A phenylalanine at the end of a helix stood out in the site on the target, a polyhydroxyalkanoic acid system protein from Gammaproteobacteria. Its ring bordered a hydrophobic surface that also had a tyrosine, a methionine-rich loop and several charged side chains around its rim.

Target sequence: MSSLCIKRQHTMAPDKLKSEVEALADKLVDKFGGSYQWEGDKIRYAYSGGVKASVACTPKDVQVDVELGMMMSMLKGKIKSEVEGYLDKHIT

Starting minibinder, 68 residues: GEEEELERIFAELEPEVEKLFEEHGAKNPAEMRRIFREFLRLAKKRGLGAKAAEEFFALLFLIWFLRN

The binder's third helix lay against that phenylalanine, F32, and covered target L28, L75 and I79. Its first helix met target M71, M74 and K78, and its second met target D30 and F32. All structures and effects described here came from a structure prediction model rather than measurement, and real binding may differ.

## Trial 1: F10M

Binder F10, in helix 1, rested on target L75 and K78 before it was swapped for methionine. Predicted affinity rose, and F10M entered the baseline. M10 lay against target M71, M72 and M74, while binder P29 gained contact with target K31, and binder L60 with target L75. A flexible chain probably fitted the methionine cluster better than a rigid ring.

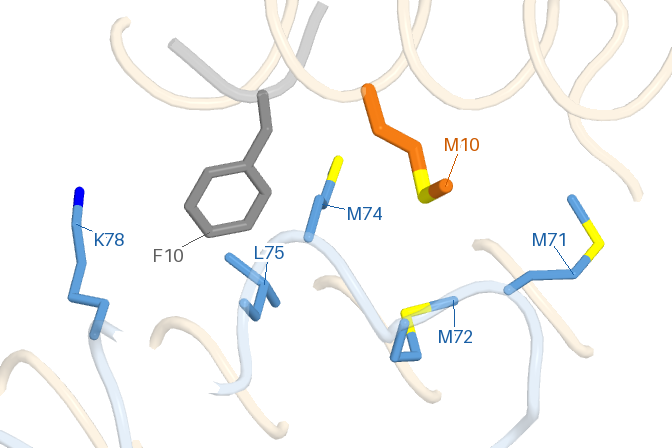
F10M, with the old side chain in gray, the new one in orange, and target M71, M72, M74, L75 and K78 in blue. The close-ups each come from a single predicted structure, whose polar contacts are dashed; a bond that most other predictions lack is treated as absent in the text.

## Trial 2: A52I

Isoleucine replaced binder A52, a helix 3 residue that grazed target M72. The swap was predicted to be tolerated but was not kept. I52 only brushed target M71 and M72, so the extra bulk apparently found little to bury.

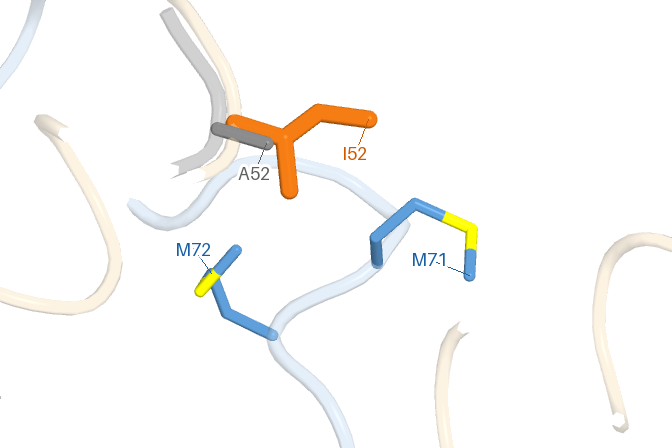
A52I beside target M71 and M72.

## Trial 3: L62I

Binder L62, in helix 3 against target L28, became isoleucine. Predicted affinity held level, and leucine stayed. I62 met the same target residue, suggesting that either branching pattern could serve.

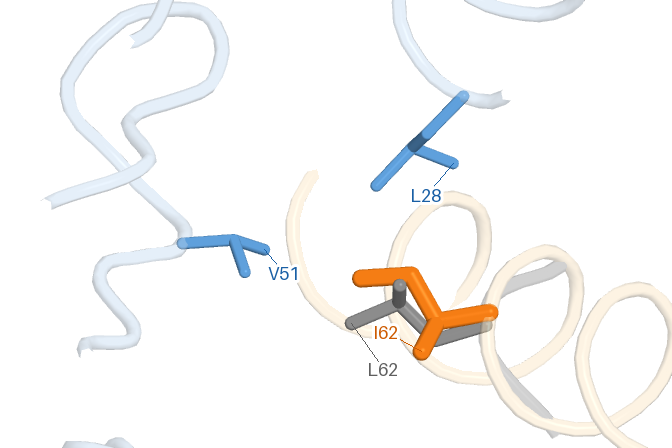
L62I with target L28 and V51.

## Trial 4: F36E

In helix 2, binder F36 had no consistent target contact and was changed to glutamate. The modelled interaction got stronger, and the swap was carried forward. E36 hydrogen-bonded to target Y47, as binder R33 now did too. The carboxylate likely gave the tyrosine hydroxyl a partner that a phenyl ring could not provide.

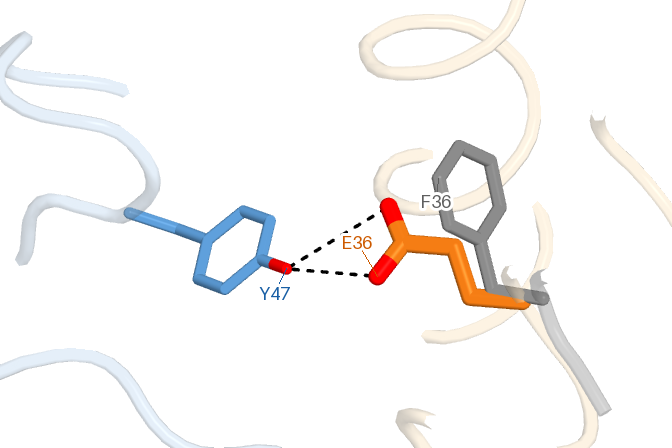
F36E and target Y47.

## Trial 5: N28H

Histidine took the place of binder N28, a loop residue in light contact with target D30 and K31. This was predicted to impair binding and was dropped. H28 touched them just as lightly, but binder A26 lost its backbone hydrogen bond to target K31, and binder P29 left target F32 and G33. The ring may have disturbed the turn into helix 2.

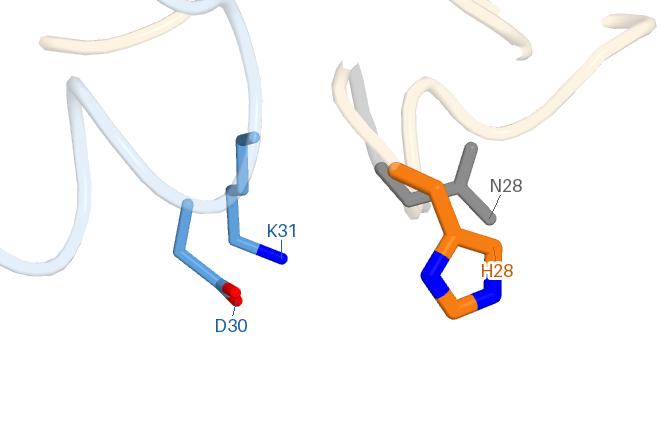
N28H near target D30 and K31.

## Trial 6: F57V

Binder F57, in helix 3, leaned on target F32 and was shortened to valine. Predicted affinity fell sharply, so the baseline stood. The complex could not be modelled reliably, leaving the new contacts unknown. Loss of aromatic packing and valine's poor fit to helices were both plausible causes.

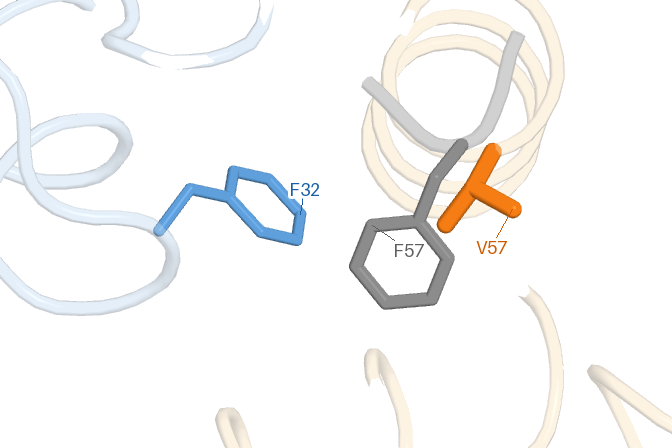
F57V with target F32.

## Trial 7: F56H

Histidine was tried at binder F56, which sat in helix 3 against target M72 and L75. The swap was predicted to be severely damaging and was discarded. H56 kept only target L75, and binder M10 also lost target M72. A smaller, polar ring seemed ill suited to this greasy patch.

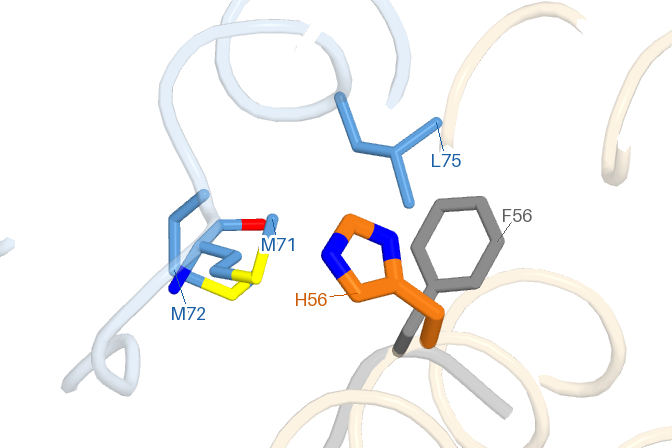
F56H among target M71, M72 and L75.

## Trial 8: R33F

Binder R33, in helix 2, lay against target Y47 and hydrogen-bonded to both it and the target F32 backbone. Swapping it for phenylalanine was expected to reduce affinity greatly, and arginine stayed. F33 made no lasting target contact, presumably lacking arginine's reach and hydrogen-bond donors.

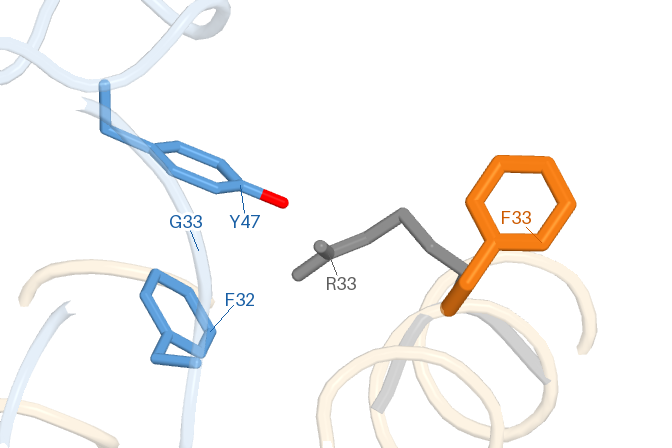
R33F with target F32, G33 and Y47.

## Trial 9: F57Y

Tyrosine added a hydroxyl to binder F57, the helix 3 ring against target F32. The modelled interaction got weaker, and the swap was set aside. Y57 still met target F32, but binder R33 lost its hydrogen bond to target Y47. The hydroxyl may have unsettled that polar network.

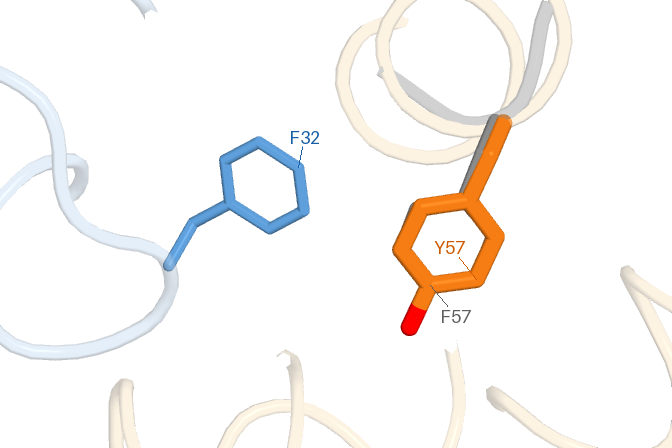
F57Y beside target F32.

## Trial 10: E14F

Binder E14, in helix 1, formed a salt bridge with target K78 and was changed to phenylalanine. Predicted affinity fell, so glutamate remained. F14 lay along the lysine without offsetting its charge, and binder R67 now sat close to it, probably adding repulsion.

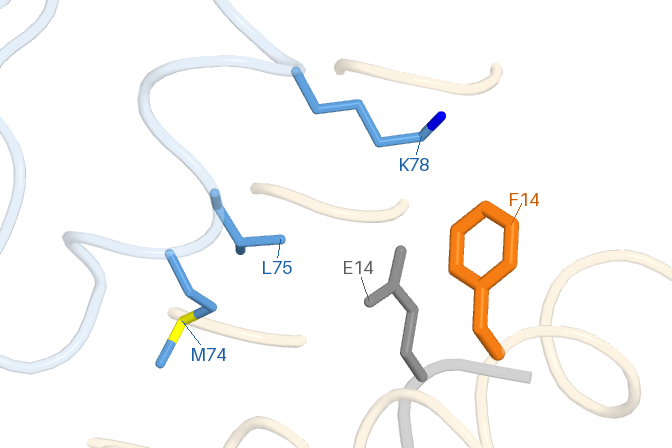
E14F with target M74, L75 and K78.

## Trial 11: E55A

From helix 3, binder E55 hydrogen-bonded to the target G69 backbone and touched target M72. Trimming it to alanine was predicted to impair binding severely, and the baseline was unchanged. No dependable placement of the binder emerged. The glutamate may have anchored the helix to the target loop.

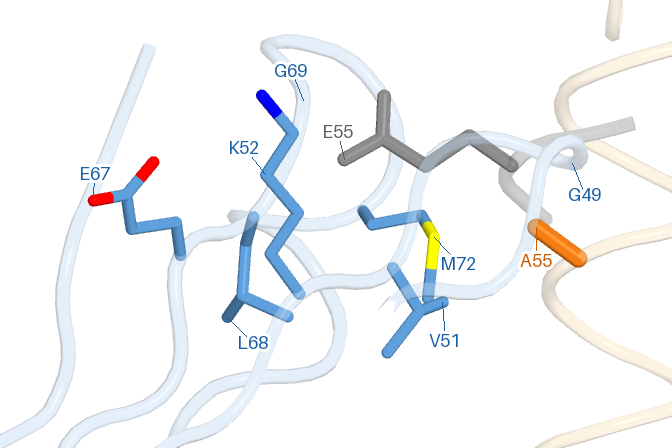
E55A amid target G49, V51, L68, G69 and M72.

## Trial 12: L48S

Serine replaced binder L48, a loop residue that skimmed target M71. The modelled interaction got much weaker, and leucine was retained. S48 had no stable target contact, while binder M10 lost target M72 and binder P29 lost target F32. Leucine's faint contact hardly explained so large an effect; it may have supported the binder's own fold.

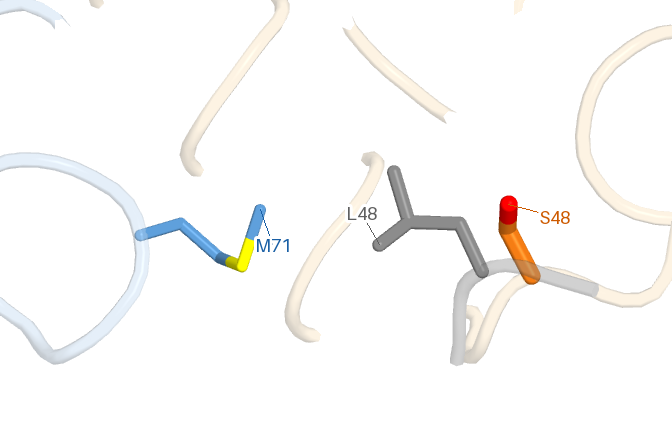
L48S near target M71.

## Trial 13: I63A

Binder I63, in helix 3, pressed on target K78, I79 and E82 and was cut back to alanine. The swap was predicted to be advantageous and joined the baseline. A63 touched only target K78, and binder L59 lost target I79. However, that lysine gained a salt bridge from binder E18 and packing from binder L60, so removing bulk possibly let it settle against the binder.

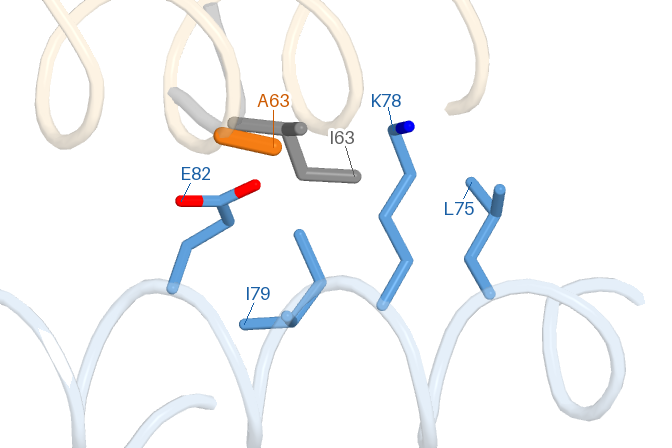
I63A with target L75, K78, I79 and E82.

## Trial 14: E14I

Binder E14, still salt-bridged to target K78, was next swapped for isoleucine. Predicted affinity was essentially unchanged, and the swap was not adopted. I14 only grazed target M74, L75 and K78. Binder E18 now paired with the lysine too, perhaps making E14 easier to lose than in trial 10, although the replacements also differed.

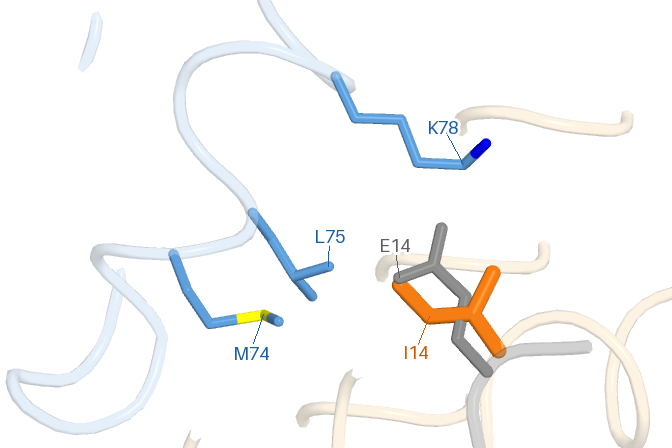
E14I beside target M74, L75 and K78.

## Trial 15: R67K

Lysine replaced binder R67, which ended helix 3 salt-bridged to target E82 but near the like charge of target K78. The modelled interaction stayed about as strong, and arginine remained. K67 touched target E82 with neither the bridge nor the close positive neighbour, so the two changes may have cancelled.

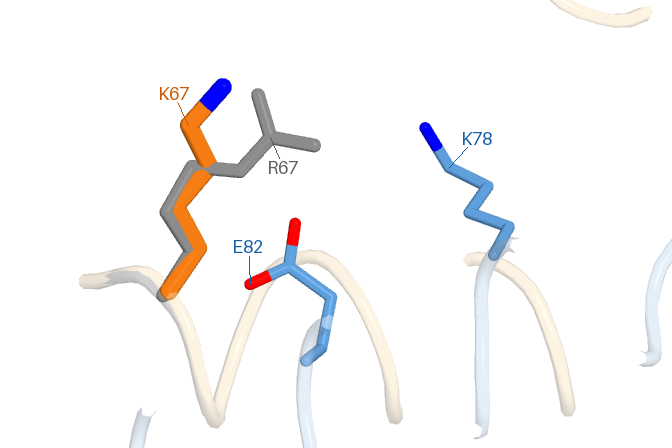
R67K with target K78 and E82.

## Trial 16: E36D

Binder E36, hydrogen-bonded to target Y47, was shortened to aspartate. This was expected to reduce affinity and was not kept. D36 scarcely reached the tyrosine, and binder R33 lost its packing there and its bond to the target F32 backbone. With charge preserved, length appeared to be what mattered.

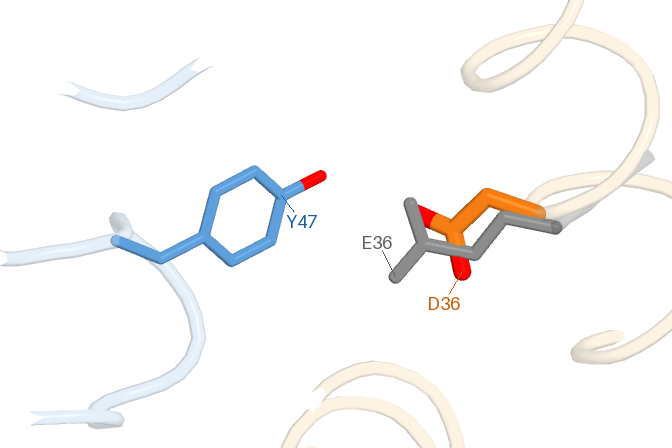
E36D and target Y47.

## Trial 17: R33A

Alanine was tried at binder R33, the partner of target Y47 and the target F32 backbone. Predicted affinity fell, and the baseline held. A33 had no persistent target contact. As with phenylalanine, the missing hydrogen bonds were the likely cause.

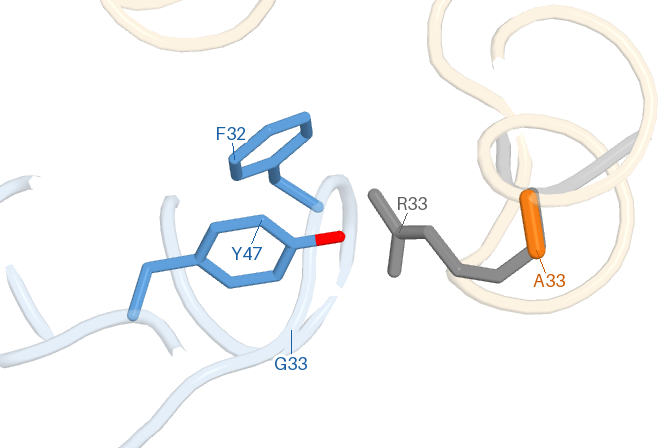
R33A near target F32, G33 and Y47.

## Trial 18: M10I

Binder M10, by then resting on target M72 and M74, became isoleucine. The swap was predicted to be damaging, so methionine stayed. I10 kept only target M74, and binder A52 lost target M71. Like the original ring, a branched chain seemed less able to mould itself to the cluster.

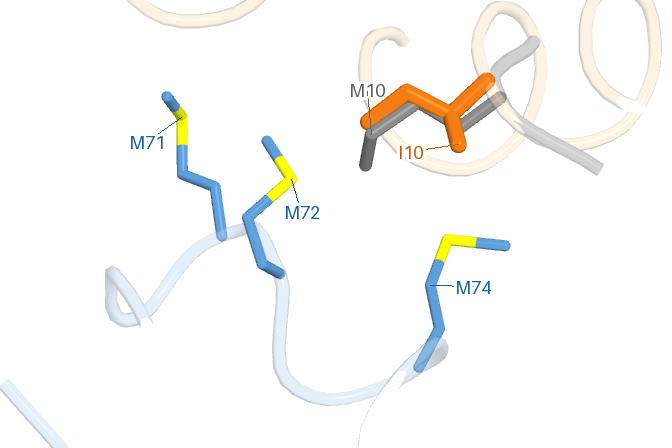
M10I among target M71, M72 and M74.

## Trial 19: F56Q

Glutamine replaced binder F56, which covered target M72 and L75. Predicted affinity fell steeply, and the swap was rejected. Q56 kept target M72 but lost L75, and binder M10 lost target M74. Together with the histidine result, this suggested a need for a large nonpolar side chain.

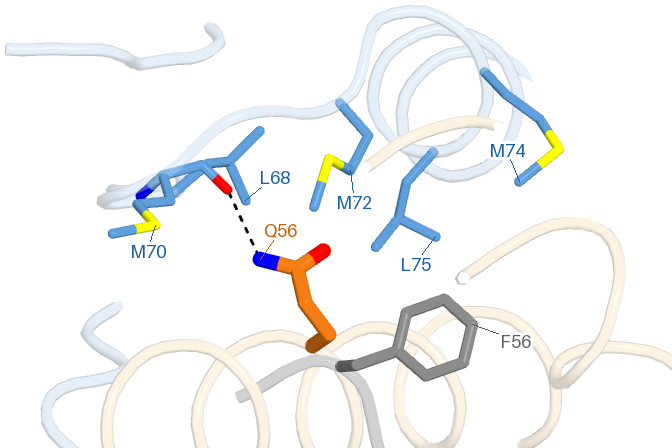
F56Q with target L68, M70, M72, M74 and L75.

## The resulting design

The best design carried F10M, F36E and I63A, and its predicted affinity was far above that of the start. Its interface was modelled with confidence.

Final sequence: GEEEELERIMAELEPEVEKLFEEHGAKNPAEMRRIEREFLRLAKKRGLGAKAAEEFFALLFLAWFLRN

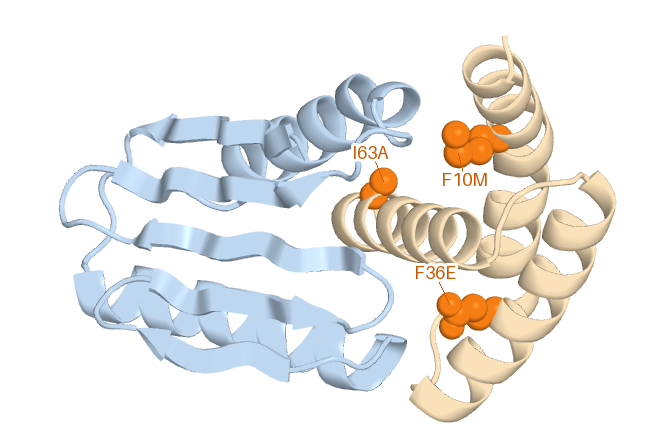
The final complex, with the target in pale blue, the binder in pale orange and the side chains that differ from the start as orange spheres.

## What the predictions favored

Binder helix 3 carried the hydrophobic centre of the interface. The predictions favored phenylalanine at binder position 56, against target M72 and L75, and at 57, against target F32, with binder E55 bonded to the target G69 backbone. Binder L59, F61, F65 and L66 extended the packing but were never varied.

On one flank, the target's methionines were best matched by flexible binder M10. On the other, target Y47 was best served by long polar side chains, binder R33 and E36. Around target K78, the predictions favored a small residue at binder position 63 and a nearby acidic partner, binder E14 or E18.

Swaps to avoid, by the same predictions, were polar residues at binder position 56, valine or tyrosine at 57, shorter side chains at 33, 36 or 55, phenylalanine at 10, 14 or 33, and isoleucine at 10. Binder positions 52, 62 and 67 tolerated the swaps tried without gain. Light contact did not guarantee such freedom, since replacing binder loop residue N28 or, especially, L48 was predicted to impair binding.